Target, a DUF3805 domain-containing protein from an Acidobacteriota bacterium: MPVLTDPMGWFTVEVPDGWNRHTEDCVTTLRSPRGIGLLYLSAARHSRGRQDSFGGADFLSRFLRSLGLEVEESEIALTPGLGCRIYTYARRTESAHWTFWSVTDDETALLMSYACSLAELGRESEEVEGIVRSARLYHSAPLH

Starting nanobody, numbered sequentially along the chain: EVQLVESGGGLVQAGGSLRLSCVASGITIRLSFLAWYRQPPGNERDWVATIDGSGTNYADSVKGRFTVSRDNAKNTLYLQMNSLEPEDTATYYCWDELTEIWGQGTLVTVSS

Predicted structure:
């Protein structure tokens, strides 16, 4: 399974063969060749000690607020990842189903969002969940 | 408070051009599914164009004449409308799919 590597070296994910990828303004978009839904990826890393933690449900809820959503921390689920924690929130609109993730090790956070039409819900959920579960975060890139 | 505010509408002769803007506040638009819709007088809202992370898409009636774009630094969505026709007369709305918020609309009138 192909590995997508962040240009800054902050994360990797495993992406199924044939999925299209596009990067603009440090946001990467993934879409299967069937064109079912869109998976967005972006990363953040602390460069100073005074910023809010990437840990906990609070970080994901603050990200969701920046998208216009008011979400209580109690609505955010936590599962383990590969040396990291995965926070999850799902939302249904009249036309689409959205899932949001924050994958974090308290220094780096990978933010992901997935959307598909309600009619297509579930058609690629195993593949998308596989991408999310494959995420690895890197503490520092080696100096060259 | 989340708001979408359209501007740039007006009266233009057929064959002319206009650029519409939609300024977002209270949300960050760079990760959203954003769209332009239009409502001709006495009719339903029709989809015009969409921009998301995978690119842009257009209704057949505007393809080649209209271009949707965004400026993430200004949190603004644009619709460049060229080769305008009287059938393009409508109130134009921007829309954010995730929050389901509509703008207030800006009227475009294309005269013969």

All structures and binding outcomes here come from computer prediction, and none from experiment.

Problem: In CDR3, the binder's E97 hydrogen-bonds to target T93, S95 and W98. What does E97N do?

Solution: It is predicted to be harmless, and the starting design remains the template. Asparagine keeps the bonds to target S95 and W98, though not T93. Binder R30 loses a hydrogen bond and E100 a salt bridge, yet the charge at position 97 seems dispensable.

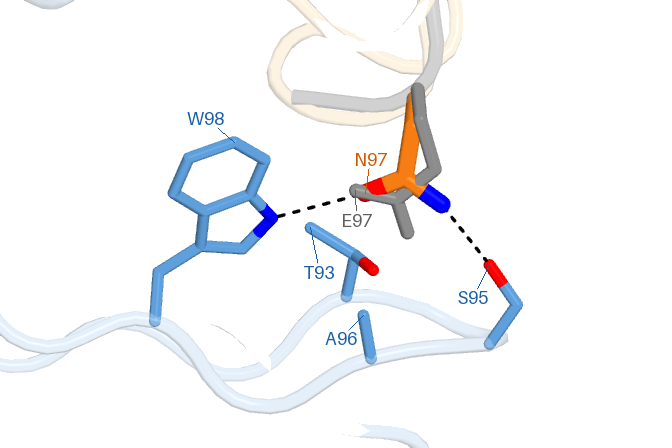
E97N beside target T93, S95 and W98, with the old side chain gray, the new one orange and target residues blue. Dashes in these pictures mark polar contacts in a single prediction; the text goes by what most predictions agree on, which may be fewer bonds.

Problem: Binder T28 (CDR1) hydrogen-bonds to the backbone of target S66, D52 (CDR2) rests on target L38, and T99 (CDR3) lies against target G68. How does T28S/D52S/T99W fare?

Solution: Computed binding goes down sharply, with no reliable pose, and the template stays. Tryptophan may be too bulky against the target's backbone, but no single change can be blamed.

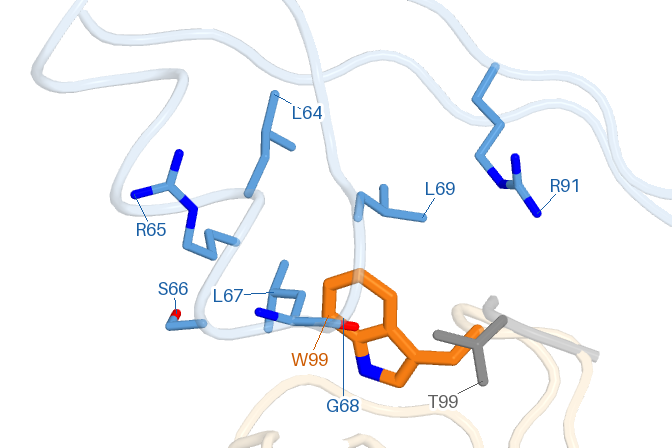
T99W near target L67, G68 and L69.

Problem: In CDR1, binder I27 leans on target L67. What follows from I27G?

Solution: It ranks about level and is not kept. Glycine only grazes target S66, and binder R30 loses a hydrogen bond. Binder V2 now meets target G68, perhaps offsetting the missing side chain.

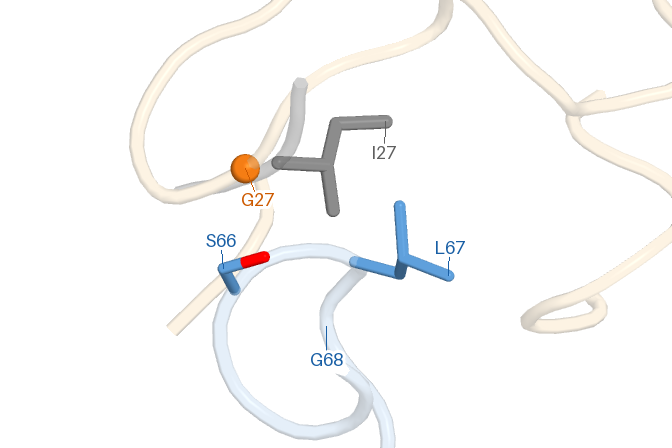
I27G with target S66, L67 and G68.

Problem: Binder L31, also in CDR1, sits among target V27, Y40, F63 and L67. What is the effect of L31F?

Solution: Predicted affinity rises, and F31 enters the template. Its neighbors are the same, so the larger aromatic ring probably fills this hydrophobic pocket more fully.

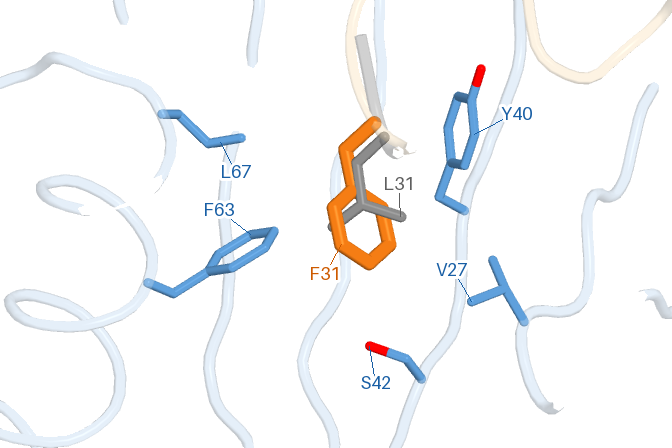
L31F among target V27, Y40, F63 and L67.

Problem: Binder T28 bonds to target S66, and F31 occupies that pocket. CDR3's L98 nestles against target L67, L69, W98 and F100, with a backbone hydrogen bond to target R91. How does T28S/F31A/L98V compare?

Solution: It ranks far lower, with no dependable placement, and is dropped. Shrinking two hydrophobic anchors at once is a plausible cause, though the changes cannot be separated here.

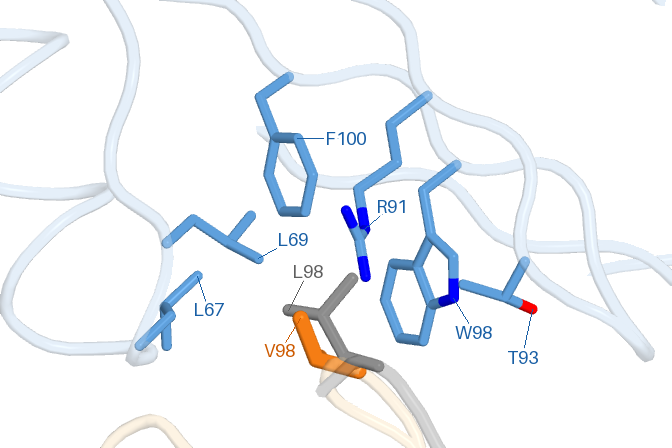
L98V near target L67, L69, W98 and F100.

Problem: In CDR1, binder R30 forms a salt bridge and hydrogen bond with target D25 and touches V27, while S32 brushes target Y40. L98 sits in its hydrophobic patch. What comes of R30K/S32M/L98V?

Solution: The trio is expected to reduce affinity greatly and is discarded. The model cannot settle on a complex. L98V is shared with the previous round, making it a suspect without clearing the others.

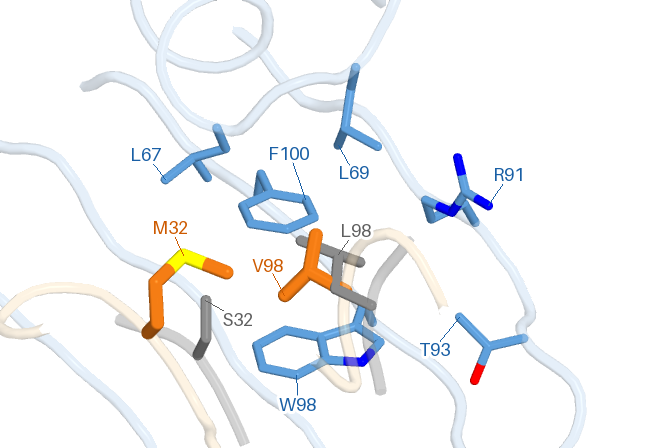
L98V and S32M, with target L67, L69, W98 and F100.

Problem: Binder E100, in CDR3, touches target T93 and hydrogen-bonds to the backbone of target E94, close to that residue's negative charge. What does E100R bring?

Solution: Predicted affinity falls steeply, no trustworthy pose emerges, and E100 stays. Arginine might complement target E94, but probably clashes in charge with target R91, the glutamate's salt-bridge partner in the starting design.

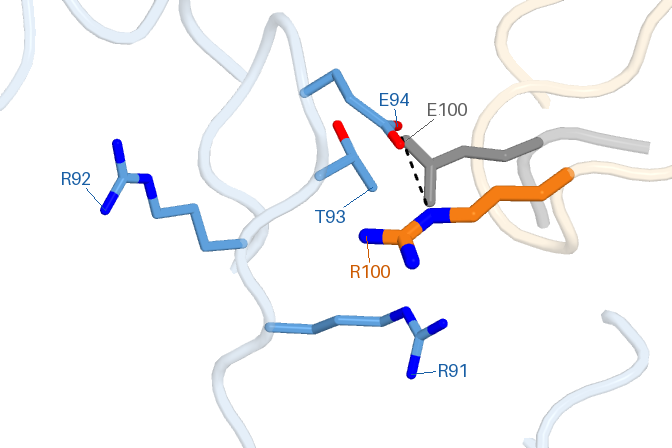
E100R near target R91, T93 and E94.

Problem: CDR1's F33 covers target L38, W98 and A115. How does F33V turn out?

Solution: It is predicted to be very harmful, so the template keeps F33. Docking becomes uncertain, likely because valine is too short to span this nonpolar surface.

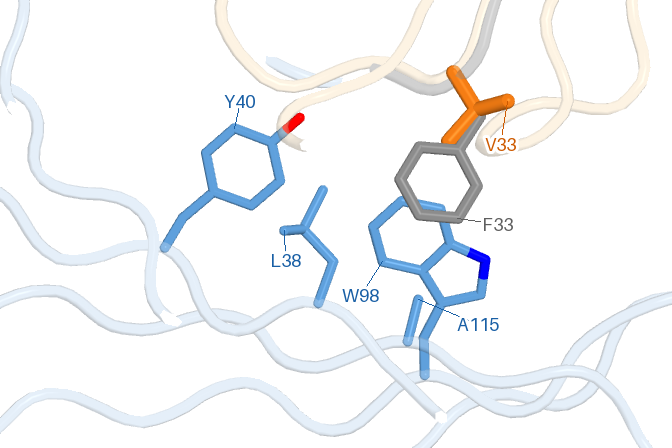
F33V with target L38, Y40, W98 and A115.

Problem: Binder T99 lies against G68 in a target loop. What happens with T99D?

Solution: Computed binding goes down a long way, and the change is rejected. There is no convincing pose to inspect, but burying a charge beside target L67 and L69 could be costly.

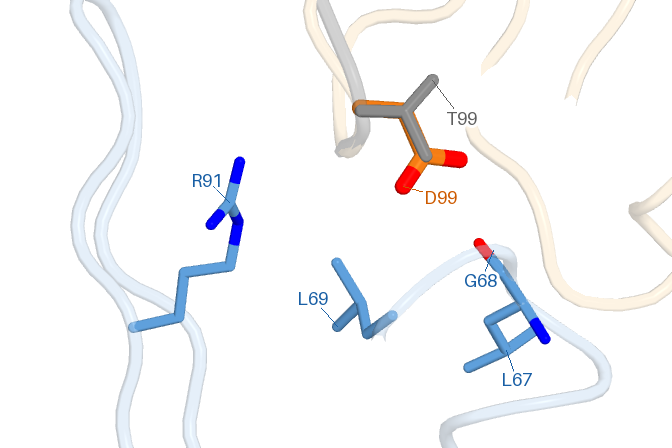
T99D beside target L67, G68 and L69.

Problem: Binder L98 contacts target L67, L69, W98 and F100 and bonds to R91. What does L98V do alone?

Solution: It ranks lower, and leucine is retained. Valine keeps target L69, W98 and the R91 bond but no longer reaches L67 or F100. Some CDR1 contacts go while CDR2 gains others, suggesting that the binder shifts. This loss is milder than in either triple containing L98V, so their other changes probably contributed.

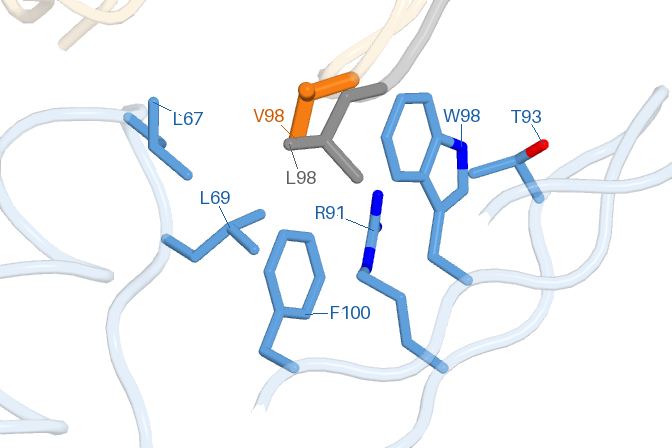
L98V against target L67, L69, W98 and F100.

Problem: Binder S32 makes only glancing contact with target Y40. What is the result of S32A?

Solution: Predicted affinity falls, and serine stays. Alanine has no lasting target contact. Binder F31 loses target V27 and L67, and E97 its bond to target T93, although R30 and E97 gain some packing. The serine may help shape CDR1.

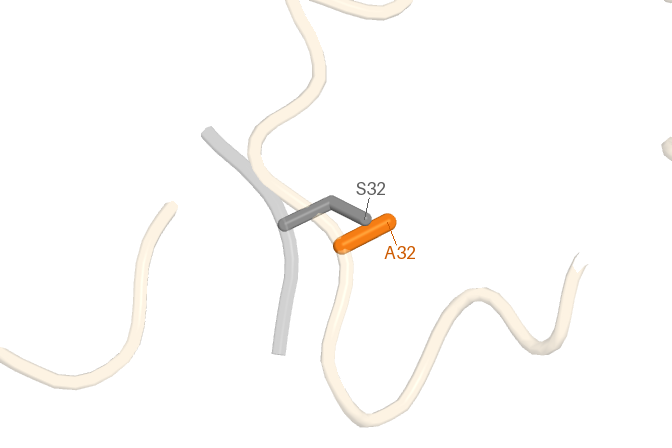
S32A in the binder.

Problem: Binder D52 rests on target L38. How does D52G perform?

Solution: It is expected to reduce affinity considerably and is set aside. Glycine makes no stable contact, binder G53 loses its backbone bond to target Y40, and S54 leaves target L38. Added flexibility may unsettle CDR2.

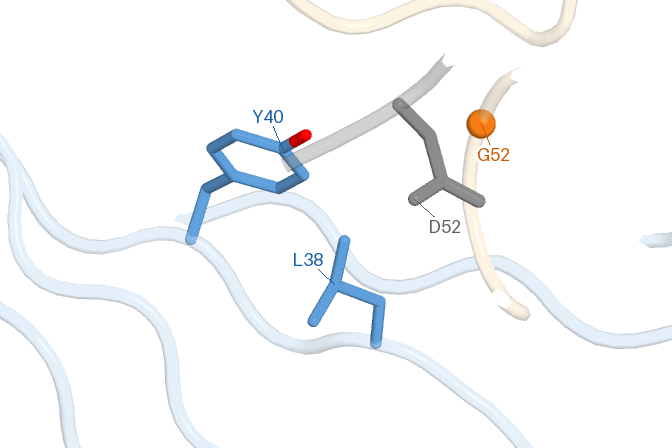
D52G near target L38 and Y40.

Problem: Binder I27 touches target L67. What about I27H?

Solution: Computed binding goes up, and H27 joins F31 in the template. Histidine reaches both target L67 and G68. Binder T28 trades one bond to target S66 for contact with L67, while S54 slips off target L38. Since glycine was neutral, the gain probably reflects the ring's wider coverage.

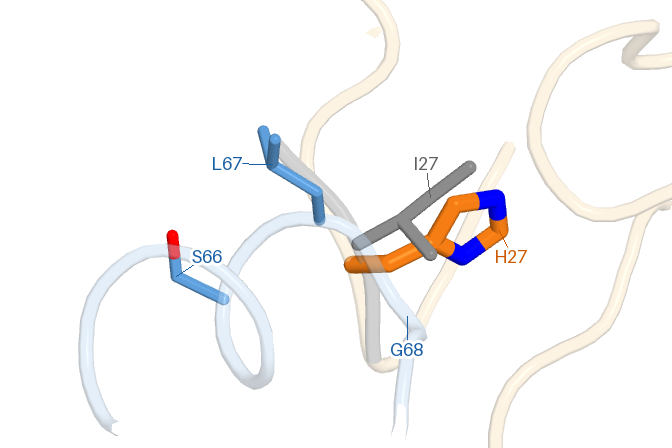
I27H with target S66, L67 and G68.

Problem: Binder S32 now skims target W98, L98 fills its hydrophobic patch, and T99 meets target G68. Where does S32Y/L98F/T99S rank?

Solution: It ranks far lower, and the template stands. No credible complex is predicted. Two new rings might crowd the area around target W98, but the cause is unresolved.

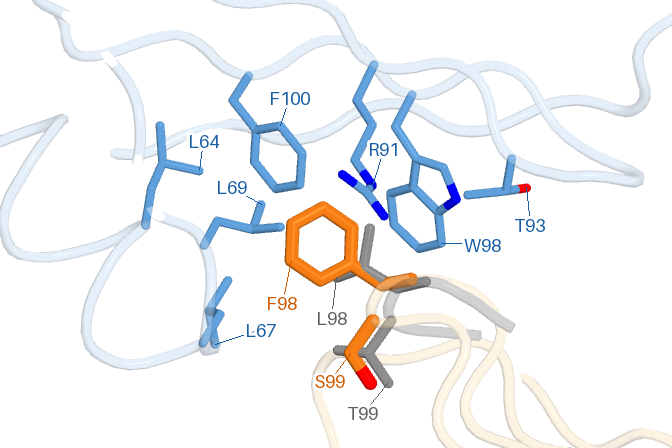
L98F and T99S near target L67, L69, W98 and F100.

Problem: Binder T28 touches target L67 and bonds backbone to backbone with S66. F31 contacts target V27, Y40, F63 and L67, and CDR2's G53 bonds through its backbone to target Y40. What does T28K/F31W/G53R do?

Solution: The combination is predicted to be helpful and becomes the template. K28 keeps the backbone bond. W31 gives up target V27 but extends to L111, M112 and S113. R53 retains the Y40 bond, lies across target V27 and Y40, and bonds to the backbone of target E24, taking over contacts that binder R30 loses. Fuller coverage may explain the gain, though this round cannot apportion credit.

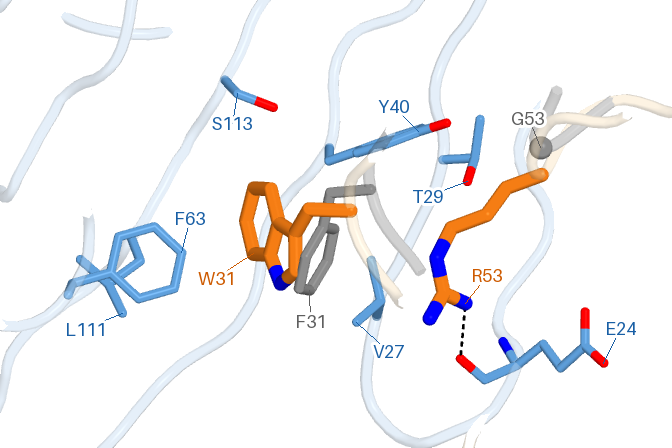
F31W and G53R with target E24, V27, Y40, F63 and L111.

Problem: Binder W31 contacts target Y40, F63, L67, L111, M112 and S113. What follows from W31F, with K28 and R53 in place?

Solution: Predicted affinity falls markedly, so W31 stays. Phenylalanine keeps only target Y40, F63 and L67, and binder D52 loses target L38. Tryptophan matters in this background, probably through its deeper reach. The separate value of K28 and R53 remains unknown.

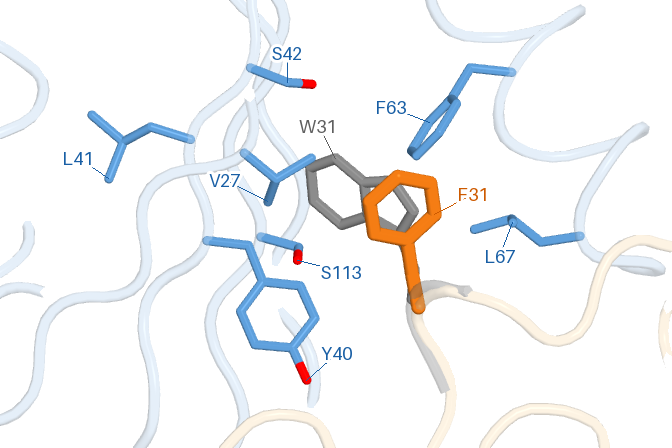
W31F among target Y40, F63, L67 and S113.

The best design carries I27H/T28K/L31W/G53R and ranks far higher than the start, with a confidently predicted interface: EVQLVESGGGLVQAGGSLRLSCVASGHKIRWSFLAWYRQPPGNERDWVATIDRSGTNYADSVKGRFTVSRDNAKNTLYLQMNSLEPEDTATYYCWDELTEIWGQGTLVTVSS

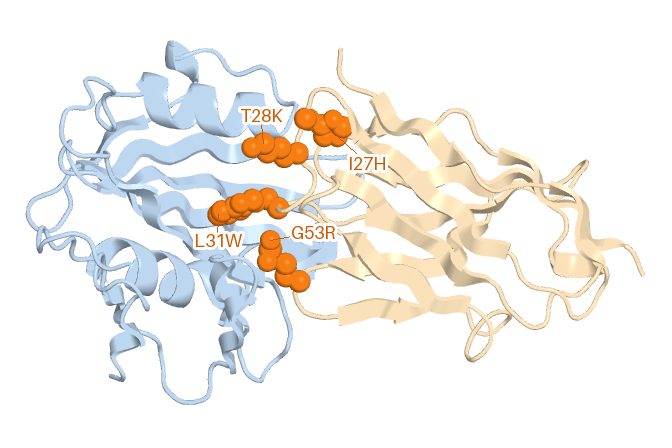
The final complex, with the target pale blue, the binder pale orange and side chains that differ from the start as orange spheres.

Against this target, the predictions favor three hydrophobic anchors on the binder. Position 31 wants a large aromatic, ideally tryptophan, reaching from target Y40, F63 and L67 to L111. Position 33 prefers phenylalanine to valine over target L38, W98 and A115, and position 98 prefers leucine to valine against target L67, L69, W98 and F100.

Around these anchors, the predictions favor histidine at binder position 27, serine at 32, aspartate at 52, threonine at 99 and glutamate at 100, near target R91. Position 97 accepts either glutamate or asparagine as a hydrogen-bonding partner, while K28 and R53 are supported only as part of a combination. The modelled results argue against shrinking the anchors, trimming S32 or D52, and placing aspartate at 99 or arginine at 100.